# Side-chain swaps in a minibinder against a Sphingomonadales RNA-binding protein

The surface covered by this binder had two kinds of chemistry. Loops of the target, an RNA-binding protein from Sphingomonadales, presented positively charged arginine and lysine side chains along with exposed backbone groups. Beside them lay a hydrophobic patch, formed largely by strands. The binder was a helical protein of 81 residues.

Target sequence: MRIDKLLFFLRFAKSRTLAQGWAEAGHIRVNGRRVEKASAPIAKGDVITMPIGEAVVTLKLLSLPVRRGPACEAQLCYQLID

Starting binder: SPSPADLVMDYMASLGEDGDEAYQQFIAVQIRVMASGSPEIQRRFNELLDRFERLAAEKGHREAFSEFWDALTELDREIRG

A model of the two together, with the target as the first chain:
């Protein structure tokens, strides 16, 4: 699954266009490696680290979302890591 | 039917670029509430969302969001403090 689609489906980005810019800005890491393309592949079990507002968030992807659904559906797809 | 959280996020999305910073800050607060592990903080956050839903139906989204945002900012200050 593309990271830009993932960010949009999980409601971290309010639009696909913002998700694309985010991934291309180079501030997102997947399994410790910097992502530079909006099309970067994401799979179950990946660990994602990204800035959201003034916070840095690390999450483990438990399942792939199949749509941009309600927030509660999105939250079931990941687990926050301290 | 959409949850109160979905309603407030959709409202901020409807504002175009003017809503971008608010949307990001809301997600940051939502994550801090989840990470707090505090049932009291979670309950207070849920109450703010429920109030937004009620006020939006009563007096419109703009006024409801203004009250919601002020309360959200205060809650976030308490979590971070």
């Amino acid at each position: 699954m593309r990271i830009d689609k993932l960010l949009f489906f999980l409601r971290f980005a309010k639009s696909r266009t913002l998700a694309q810019g985010w991934a291309e800005a180079g501030h997102i890491r997947v399994n410790g490696r910097r992502v530079e393309k909006a099309s970067a592949p994401i799979a179950k079990g990946d660990v994602i680290t990204m800035p959201i507002g003034e916070a840095v968030v690390t999450l483990k992807l438990l399942s792939l979302p199949v749509r941009r659904g309600p927030a509660c559906e999105a939250q079931l797809c990941y687990q926050l890591i301290d | 039917s959409p949850s109160p959280a979905d309603l407030v996020m959709d409202y901020m999305a409807s504002l175009g670029e003017d809503g971008d910073e608010a949307y990001q800050q809301f997600i940051a607060v939502q994550i801090r509430v989840m990470a707090s592990g505090s049932p009291e903080i979670q309950r207070r956050f849920n109450e703010l969302l429920d109030r937004f839903e009620r006020l939006a139906a009563e007096k419109g989204h703009r006024e409801a969001f203004s009250e919601f945002w002020d309360a959200l900012t205060e809650l976030d200050r308490e979590i971070r403090g």

Structures and binding changes alike were computed, not measured, and reflect how a model judged each variant's predicted interface.

At the start, the binder's first helix lay against target Arg11, Lys14 and Pro70. Its second helix ran from that charged region across target Phe12, Ile52, Val57 and Leu80. Each trial made one or two swaps in the baseline, meaning the best design up to that point.

## Trial 1: Tyr23→Gln and Ile27→Phe

Swapping Tyr23→Gln and Ile27→Phe in the second helix sharply decreased predicted affinity. Tyr23 had rested against target Arg11, Ala13 and Lys14, with hydrogen bonds to Arg68 and the backbone of Arg11. Ile27 had met target Phe12 and Ile52. The variant could not be placed reliably on the target. Losing one ring or crowding in another could each have been responsible, and neither swap was kept.

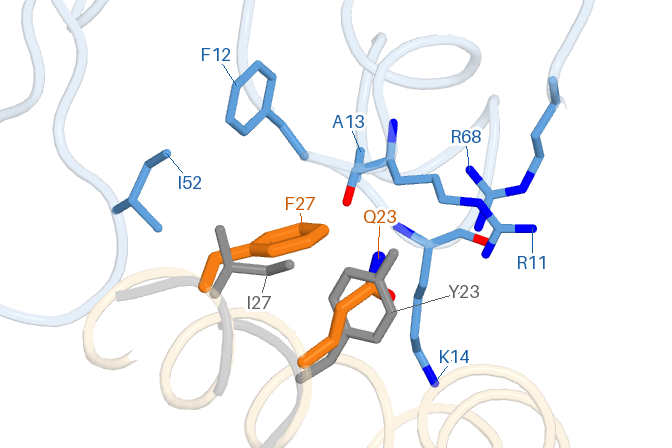
Tyr23→Gln and Ile27→Phe overlaid on the earlier pose, with old side chains gray, new ones orange, and target residues, including Arg11, Phe12, Ile52 and Arg68, blue. Dashes in these pictures mark polar contacts in a single prediction; the text goes by what most predictions agree on, which may be fewer bonds.

## Trial 2: Met12→Asn and Arg32→Phe

The variant with Met12→Asn in the first helix and Arg32→Phe in the second came out behind in the prediction. Position 12 still only grazed target Lys14, while position 32 lost its faint contact with target Ala55. Elsewhere, binder Gln24, Ile31 and Met34 lost their packing against target Trp22, Val57 and Leu80, respectively, although binder Ala35 settled against Leu80. The second helix may have shifted, but neither swap could be singled out.

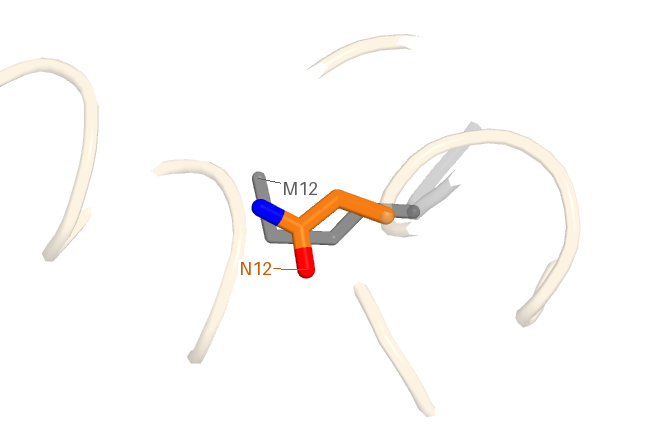
Met12→Asn, with no target residue near enough to draw.

## Trial 3: Met12→Arg

With Met12→Arg, the modelled interaction became much weaker. Methionine had made only glancing contact with target Lys14, yet arginine left the binder without a dependable docking position. An added positive charge may have been repelled by this basic region, or may have disturbed the binder's own packing.

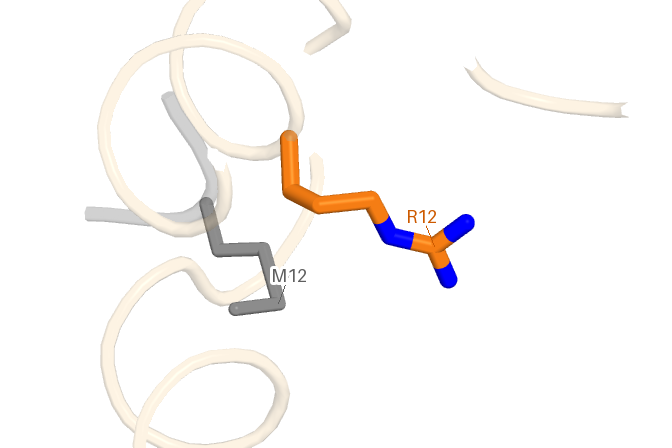
Met12→Arg overlaid on the earlier pose, with no target residue in drawing range.

## Trial 4: Asp10→Tyr

Predicted affinity decreased with Asp10→Tyr in the first helix. The aspartate had formed a salt bridge with target Arg11, and the variant's placement was uncertain. A bulky, neutral ring cannot reproduce that pairing of charges, which probably contributed to the loss.

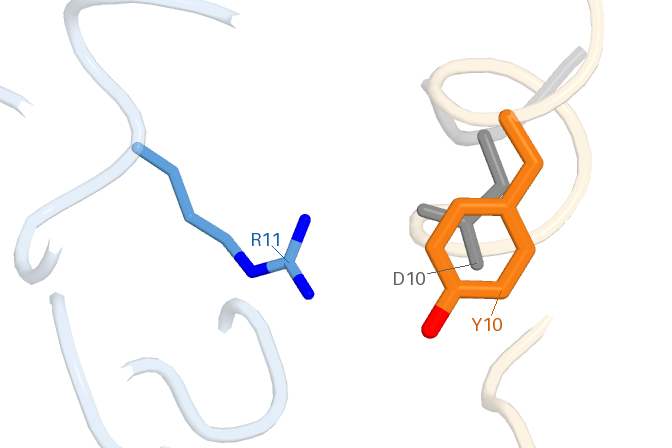
Asp10→Tyr beside target Arg11.

## Trial 5: Tyr23→Arg

Tyr23→Arg put the design far behind in the prediction. No convincing arrangement replaced the tyrosine's contacts with the target's Arg11 loop and Arg68. Arginine can donate hydrogen bonds, but it brings a positive charge among basic neighbors. Like the earlier glutamine, it also lacks an aromatic ring, suggesting that the site favored tyrosine's flat face and polar tip together.

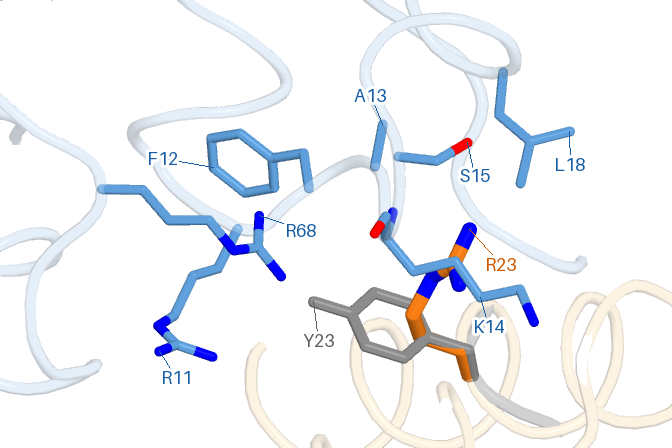
Tyr23→Arg overlaid on the earlier pose, among target residues including Arg11, Ala13, Lys14 and Arg68.

## Trial 6: Met12→Leu

Met12→Leu increased predicted affinity and became part of the baseline. Where methionine had merely brushed target Lys14, the new residue hydrogen-bonded to it through its backbone. Leucine's side chain cannot make that bond, so its effect was presumably indirect. Being hydrophobic and favorable to helices, it may have seated this segment in a way that asparagine and arginine could not.

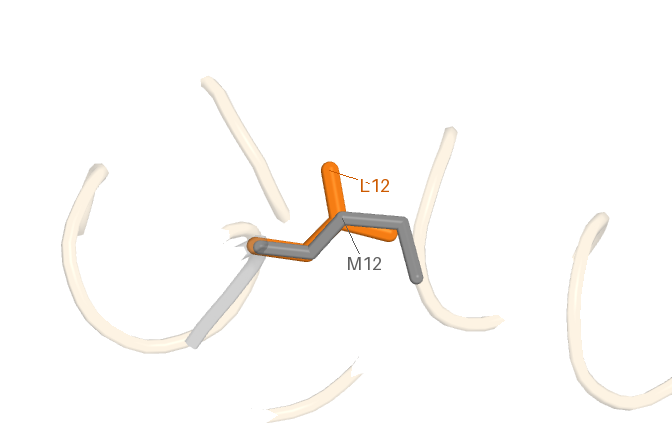
Met12→Leu, with no target residue close enough to show.

## Trial 7: Ile27→Val

The modelled interaction grew stronger with Ile27→Val, which was carried forward. Valine met the same target residues, Phe12 and Ile52, so the contacts alone did not explain the gain. One carbon smaller but still branched and hydrophobic, it may have fitted the space more comfortably.

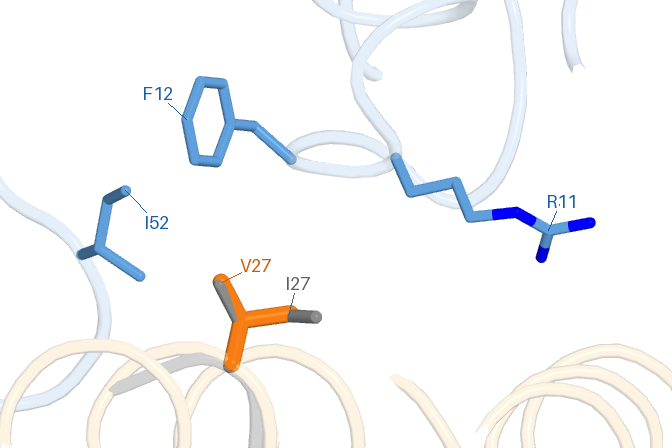
Ile27→Val with target Arg11, Phe12 and Ile52.

## Trial 8: Leu7→Gln

Leu7→Gln, in the first helix, came out ahead in the prediction. Neither side chain made lasting contact with the target, and the interface offered no direct explanation. The baseline now carried Gln7, Leu12 and Val27.

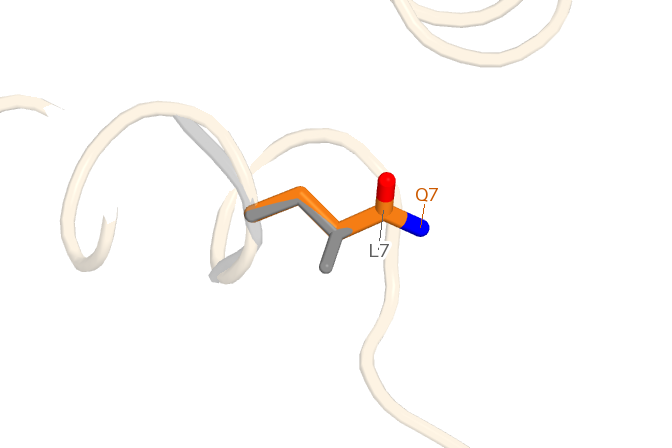
Leu7→Gln, too far from the target for any of its residues to appear.

## Trial 9: Met34→Phe

Swapping Met34→Phe in the second helix caused a large decrease in predicted affinity. In the baseline, methionine lay against target Gln75, Tyr78 and Leu80, whereas phenylalanine retained only Leu80. Both side chains are hydrophobic, so shape was the likelier cause: a flexible chain can follow an uneven surface that a rigid ring cannot.

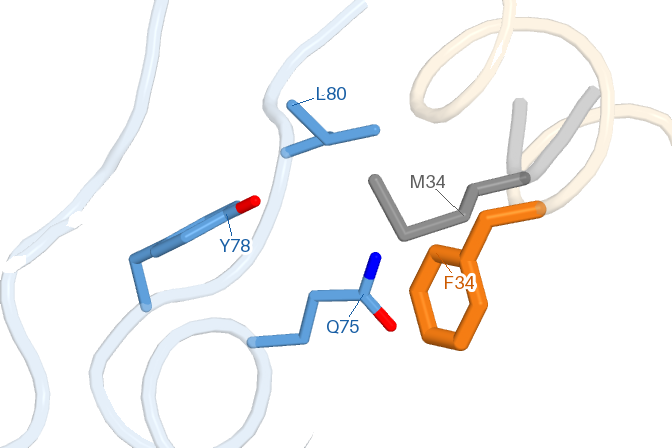
Met34→Phe with target Gln75, Tyr78 and Leu80.

## Trial 10: Asp6→Glu and Gln24→Leu

Together, Asp6→Glu in the first helix and Gln24→Leu in the second greatly weakened the modelled interaction. Asp6 had formed a salt bridge with target Arg11, leaned on Pro70 and hydrogen-bonded to the backbone of Ala71. The longer glutamate kept the first two contacts but lost the hydrogen bond. Leu24 packed against target Ile52, which glutamine had only skimmed. The missing bond was a plausible cause, though the pairing left this unresolved.

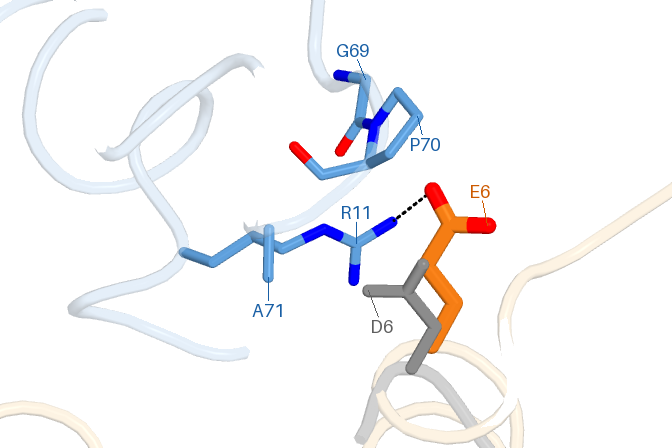
Asp6→Glu with target Arg11, Gly69, Pro70 and Ala71.

## Trial 11: Val27→Gln

Predicted affinity fell steeply with Val27→Gln. Glutamine gained a hydrogen bond to the backbone of target Arg11 but gave up valine's packing against Phe12 and Ile52. At this hydrophobic site, a new polar bond was apparently poor compensation for a close nonpolar fit.

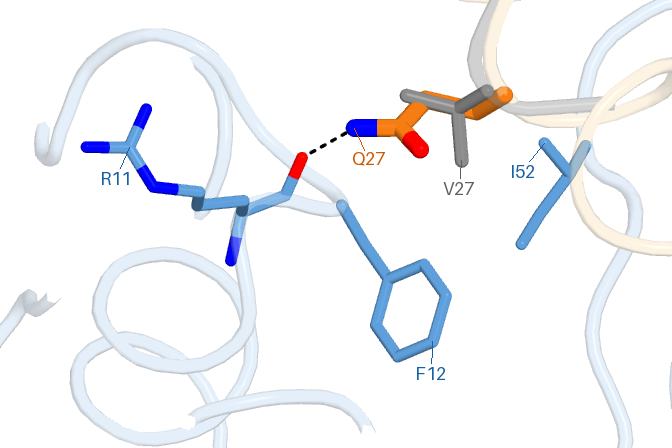
Val27→Gln near target Arg11, Phe12 and Ile52.

## Trial 12: Ala35→Gly

Ala35→Gly, in the second helix, left predicted affinity about the same. Both residues sat at the fringe of target Leu80, so the methyl group seemed to contribute little. The baseline kept alanine.

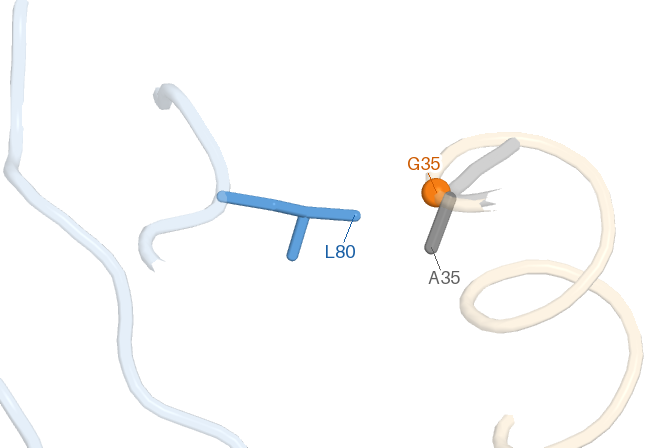
Ala35→Gly beside target Leu80.

## Trial 13: Asp6→Tyr

The Asp6→Tyr variant came out far behind in the prediction. Aspartate's contacts with target Arg11, Pro70 and Ala71 gave way to a complex with no well-defined arrangement. This single swap showed that position 6 was sensitive in its own right, probably because a compact carboxylate suited the site better than a large neutral ring.

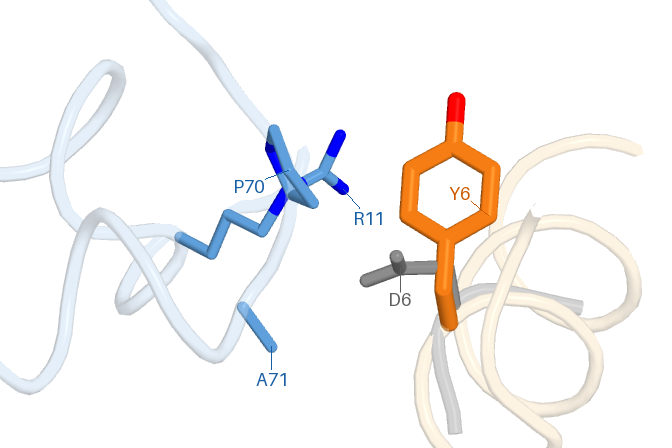
Asp6→Tyr with target Arg11, Pro70 and Ala71.

## Trial 14: Arg32→Gln

The modelled interaction hardly changed with Arg32→Gln, and the swap was not adopted. Either side chain made only marginal contact with target Ala55, suggesting that the charge here mattered little.

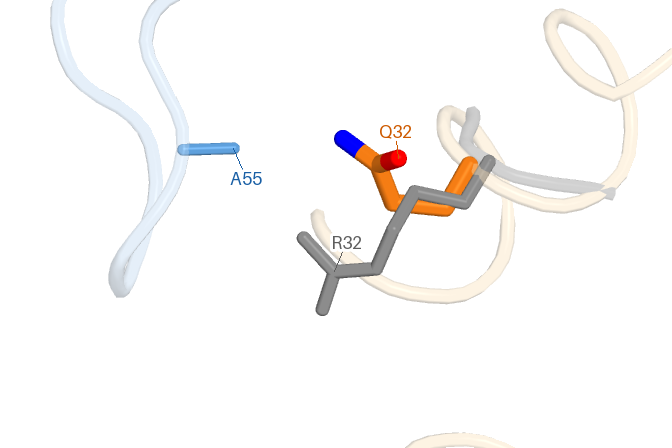
Arg32→Gln beside target Ala55.

## Trial 15: Gln24→Met

Gln24→Met finished roughly level with the baseline in the prediction. Methionine turned faint contacts with target Trp22 and Ile52 into firmer packing, while binder Asp20 lost its packing against target Lys14. The gain and loss may have offset each other, and glutamine stayed.

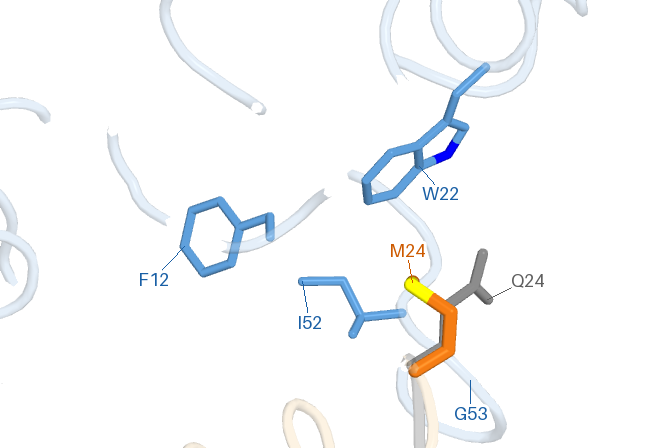
Gln24→Met with target Phe12, Trp22, Ile52 and Gly53.

## Trial 16: Asp20→Asn and Gln30→Ala

Predicted affinity held about steady with Asp20→Asn and Gln30→Ala, both in the second helix. Asn20 replaced the salt bridge to target Lys14 with a hydrogen bond and also reached target Leu18. Ala30 gave up slight contacts with target Ala71 and Gln75, while binder Ile31 gained contact with target Phe12. These exchanges appeared to balance, and neither swap was retained.

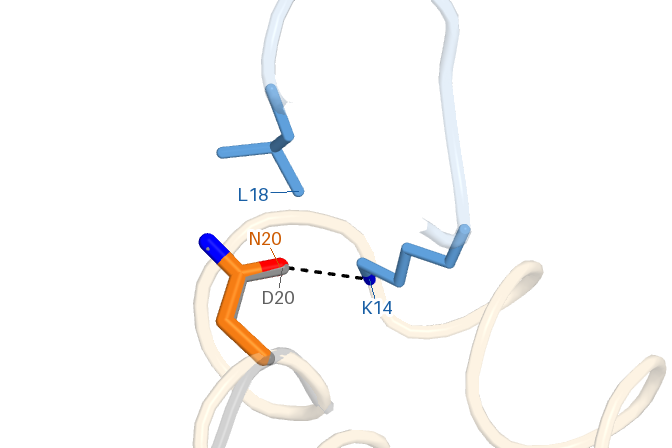
Asp20→Asn with target Lys14 and Leu18.

## Trial 17: Asp6→Ser and Glu17→Met

Combining Asp6→Ser with Glu17→Met made the modelled interaction far weaker. Serine preserved the hydrogen bond to the backbone of target Ala71 but lost the contacts with Arg11 and Pro70, the reverse of glutamate's pattern. Position 17, in the second helix, remained at the edge of target Lys14. Each swap removed a negative charge near a basic surface, so either could have contributed.

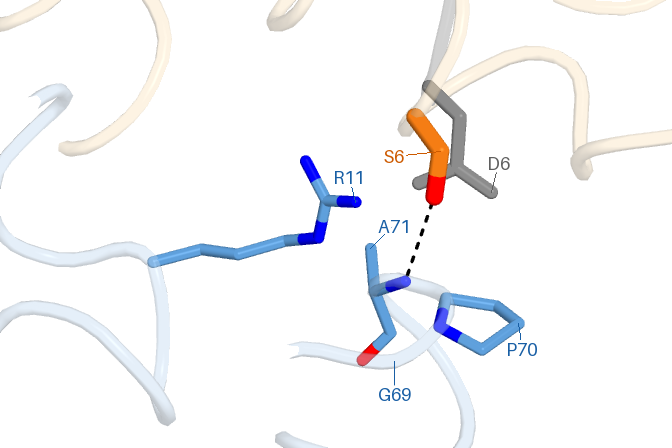
Asp6→Ser with target Arg11, Gly69, Pro70 and Ala71.

## Trial 18: Met9→Phe and Ala13→Glu

With Met9→Phe and Ala13→Glu in the binder's first helix, predicted affinity increased, and both entered the baseline. Phe9 kept methionine's contact with target Arg11 and extended to Ala71. Glu13 still lay against target Lys14 and, although it lost alanine's backbone hydrogen bond to that residue, formed salt bridges with target Arg11 and Arg68.

Meanwhile, binder Asp6 and Asp10 lost their salt bridges to Arg11, and Asp20 lost its packing against Lys14. The charge network had thus rearranged. Engaging two arginines with one glutamate may have helped, as may the ring's broader contact, but neither swap was tested alone.

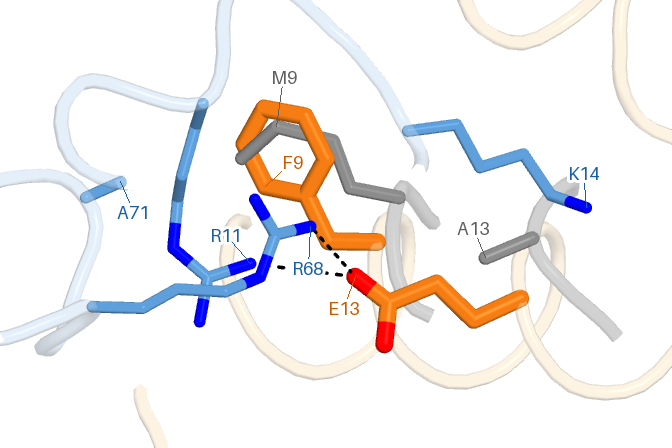
Met9→Phe and Ala13→Glu with target Arg11, Lys14, Arg68 and Ala71.

## Trial 19: Trp69→Phe

Trp69→Phe, in the fourth helix, made little difference to predicted affinity. Neither aromatic residue engaged the target consistently, and tryptophan was kept.

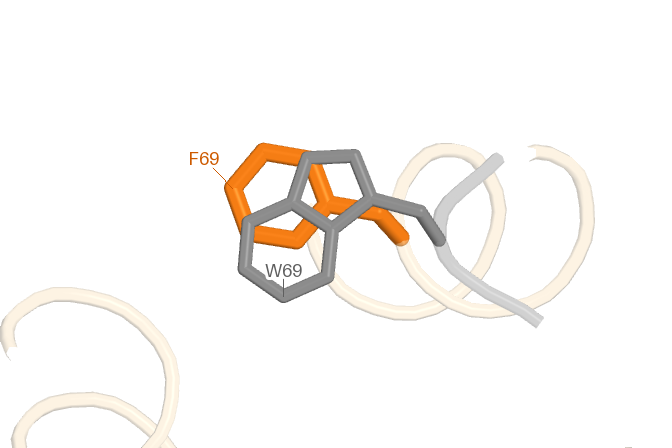
Trp69→Phe, with no target residue near enough to include.

## The resulting design

The best design was the baseline established in trial 18. It carried Leu7→Gln, Met9→Phe, Met12→Leu, Ala13→Glu and Ile27→Val. Its predicted affinity was far above that of the starting binder, and its interface was modelled with confidence.

Final binder: SPSPADQVFDYLESLGEDGDEAYQQFVAVQIRVMASGSPEIQRRFNELLDRFERLAAEKGHREAFSEFWDALTELDREIRG

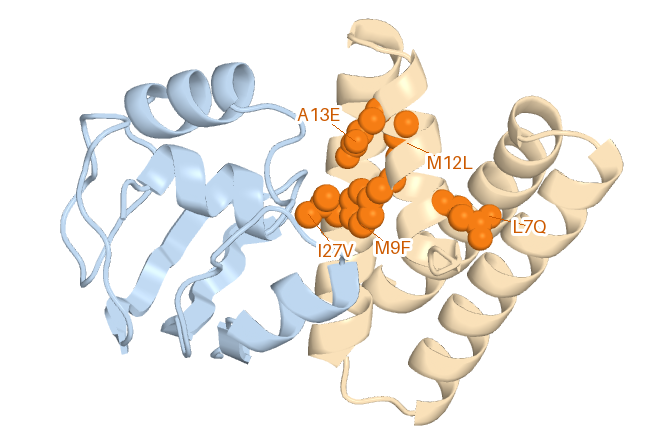
The whole final complex, with the target pale blue, the binder pale orange and side chains that differ from the start as orange spheres.

## What this target wants from a binder

Opposite the target's basic loops, the predictions favored acidic and aromatic side chains. Binder Glu13 paired with target Arg11 and Arg68, accompanied by Phe9, while Tyr23 combined ring packing with hydrogen bonds. Asp6 met target Pro70 and the backbone of Ala71, and every variant that replaced it fell far behind. Asp20 paired with target Lys14, although asparagine was tolerated in a double swap. Elsewhere, binder Arg80 formed a salt bridge with target Glu54 but was never varied.

Over the hydrophobic patch, the predictions favored nonpolar side chains of suitable shape: a small valine at binder position 27 and a flexible methionine at 34, with the untested Ala28 and Ile31 between them. Peripheral positions also mattered, with leucine preferred at 12 and glutamine at 7, whereas modest changes at 32, 35 and 69 had little effect.

The predictions argued against arginine at binder positions 12 and 23, tyrosine in place of the aspartates at 6 and 10, a polar glutamine at 27 and a rigid ring at 34.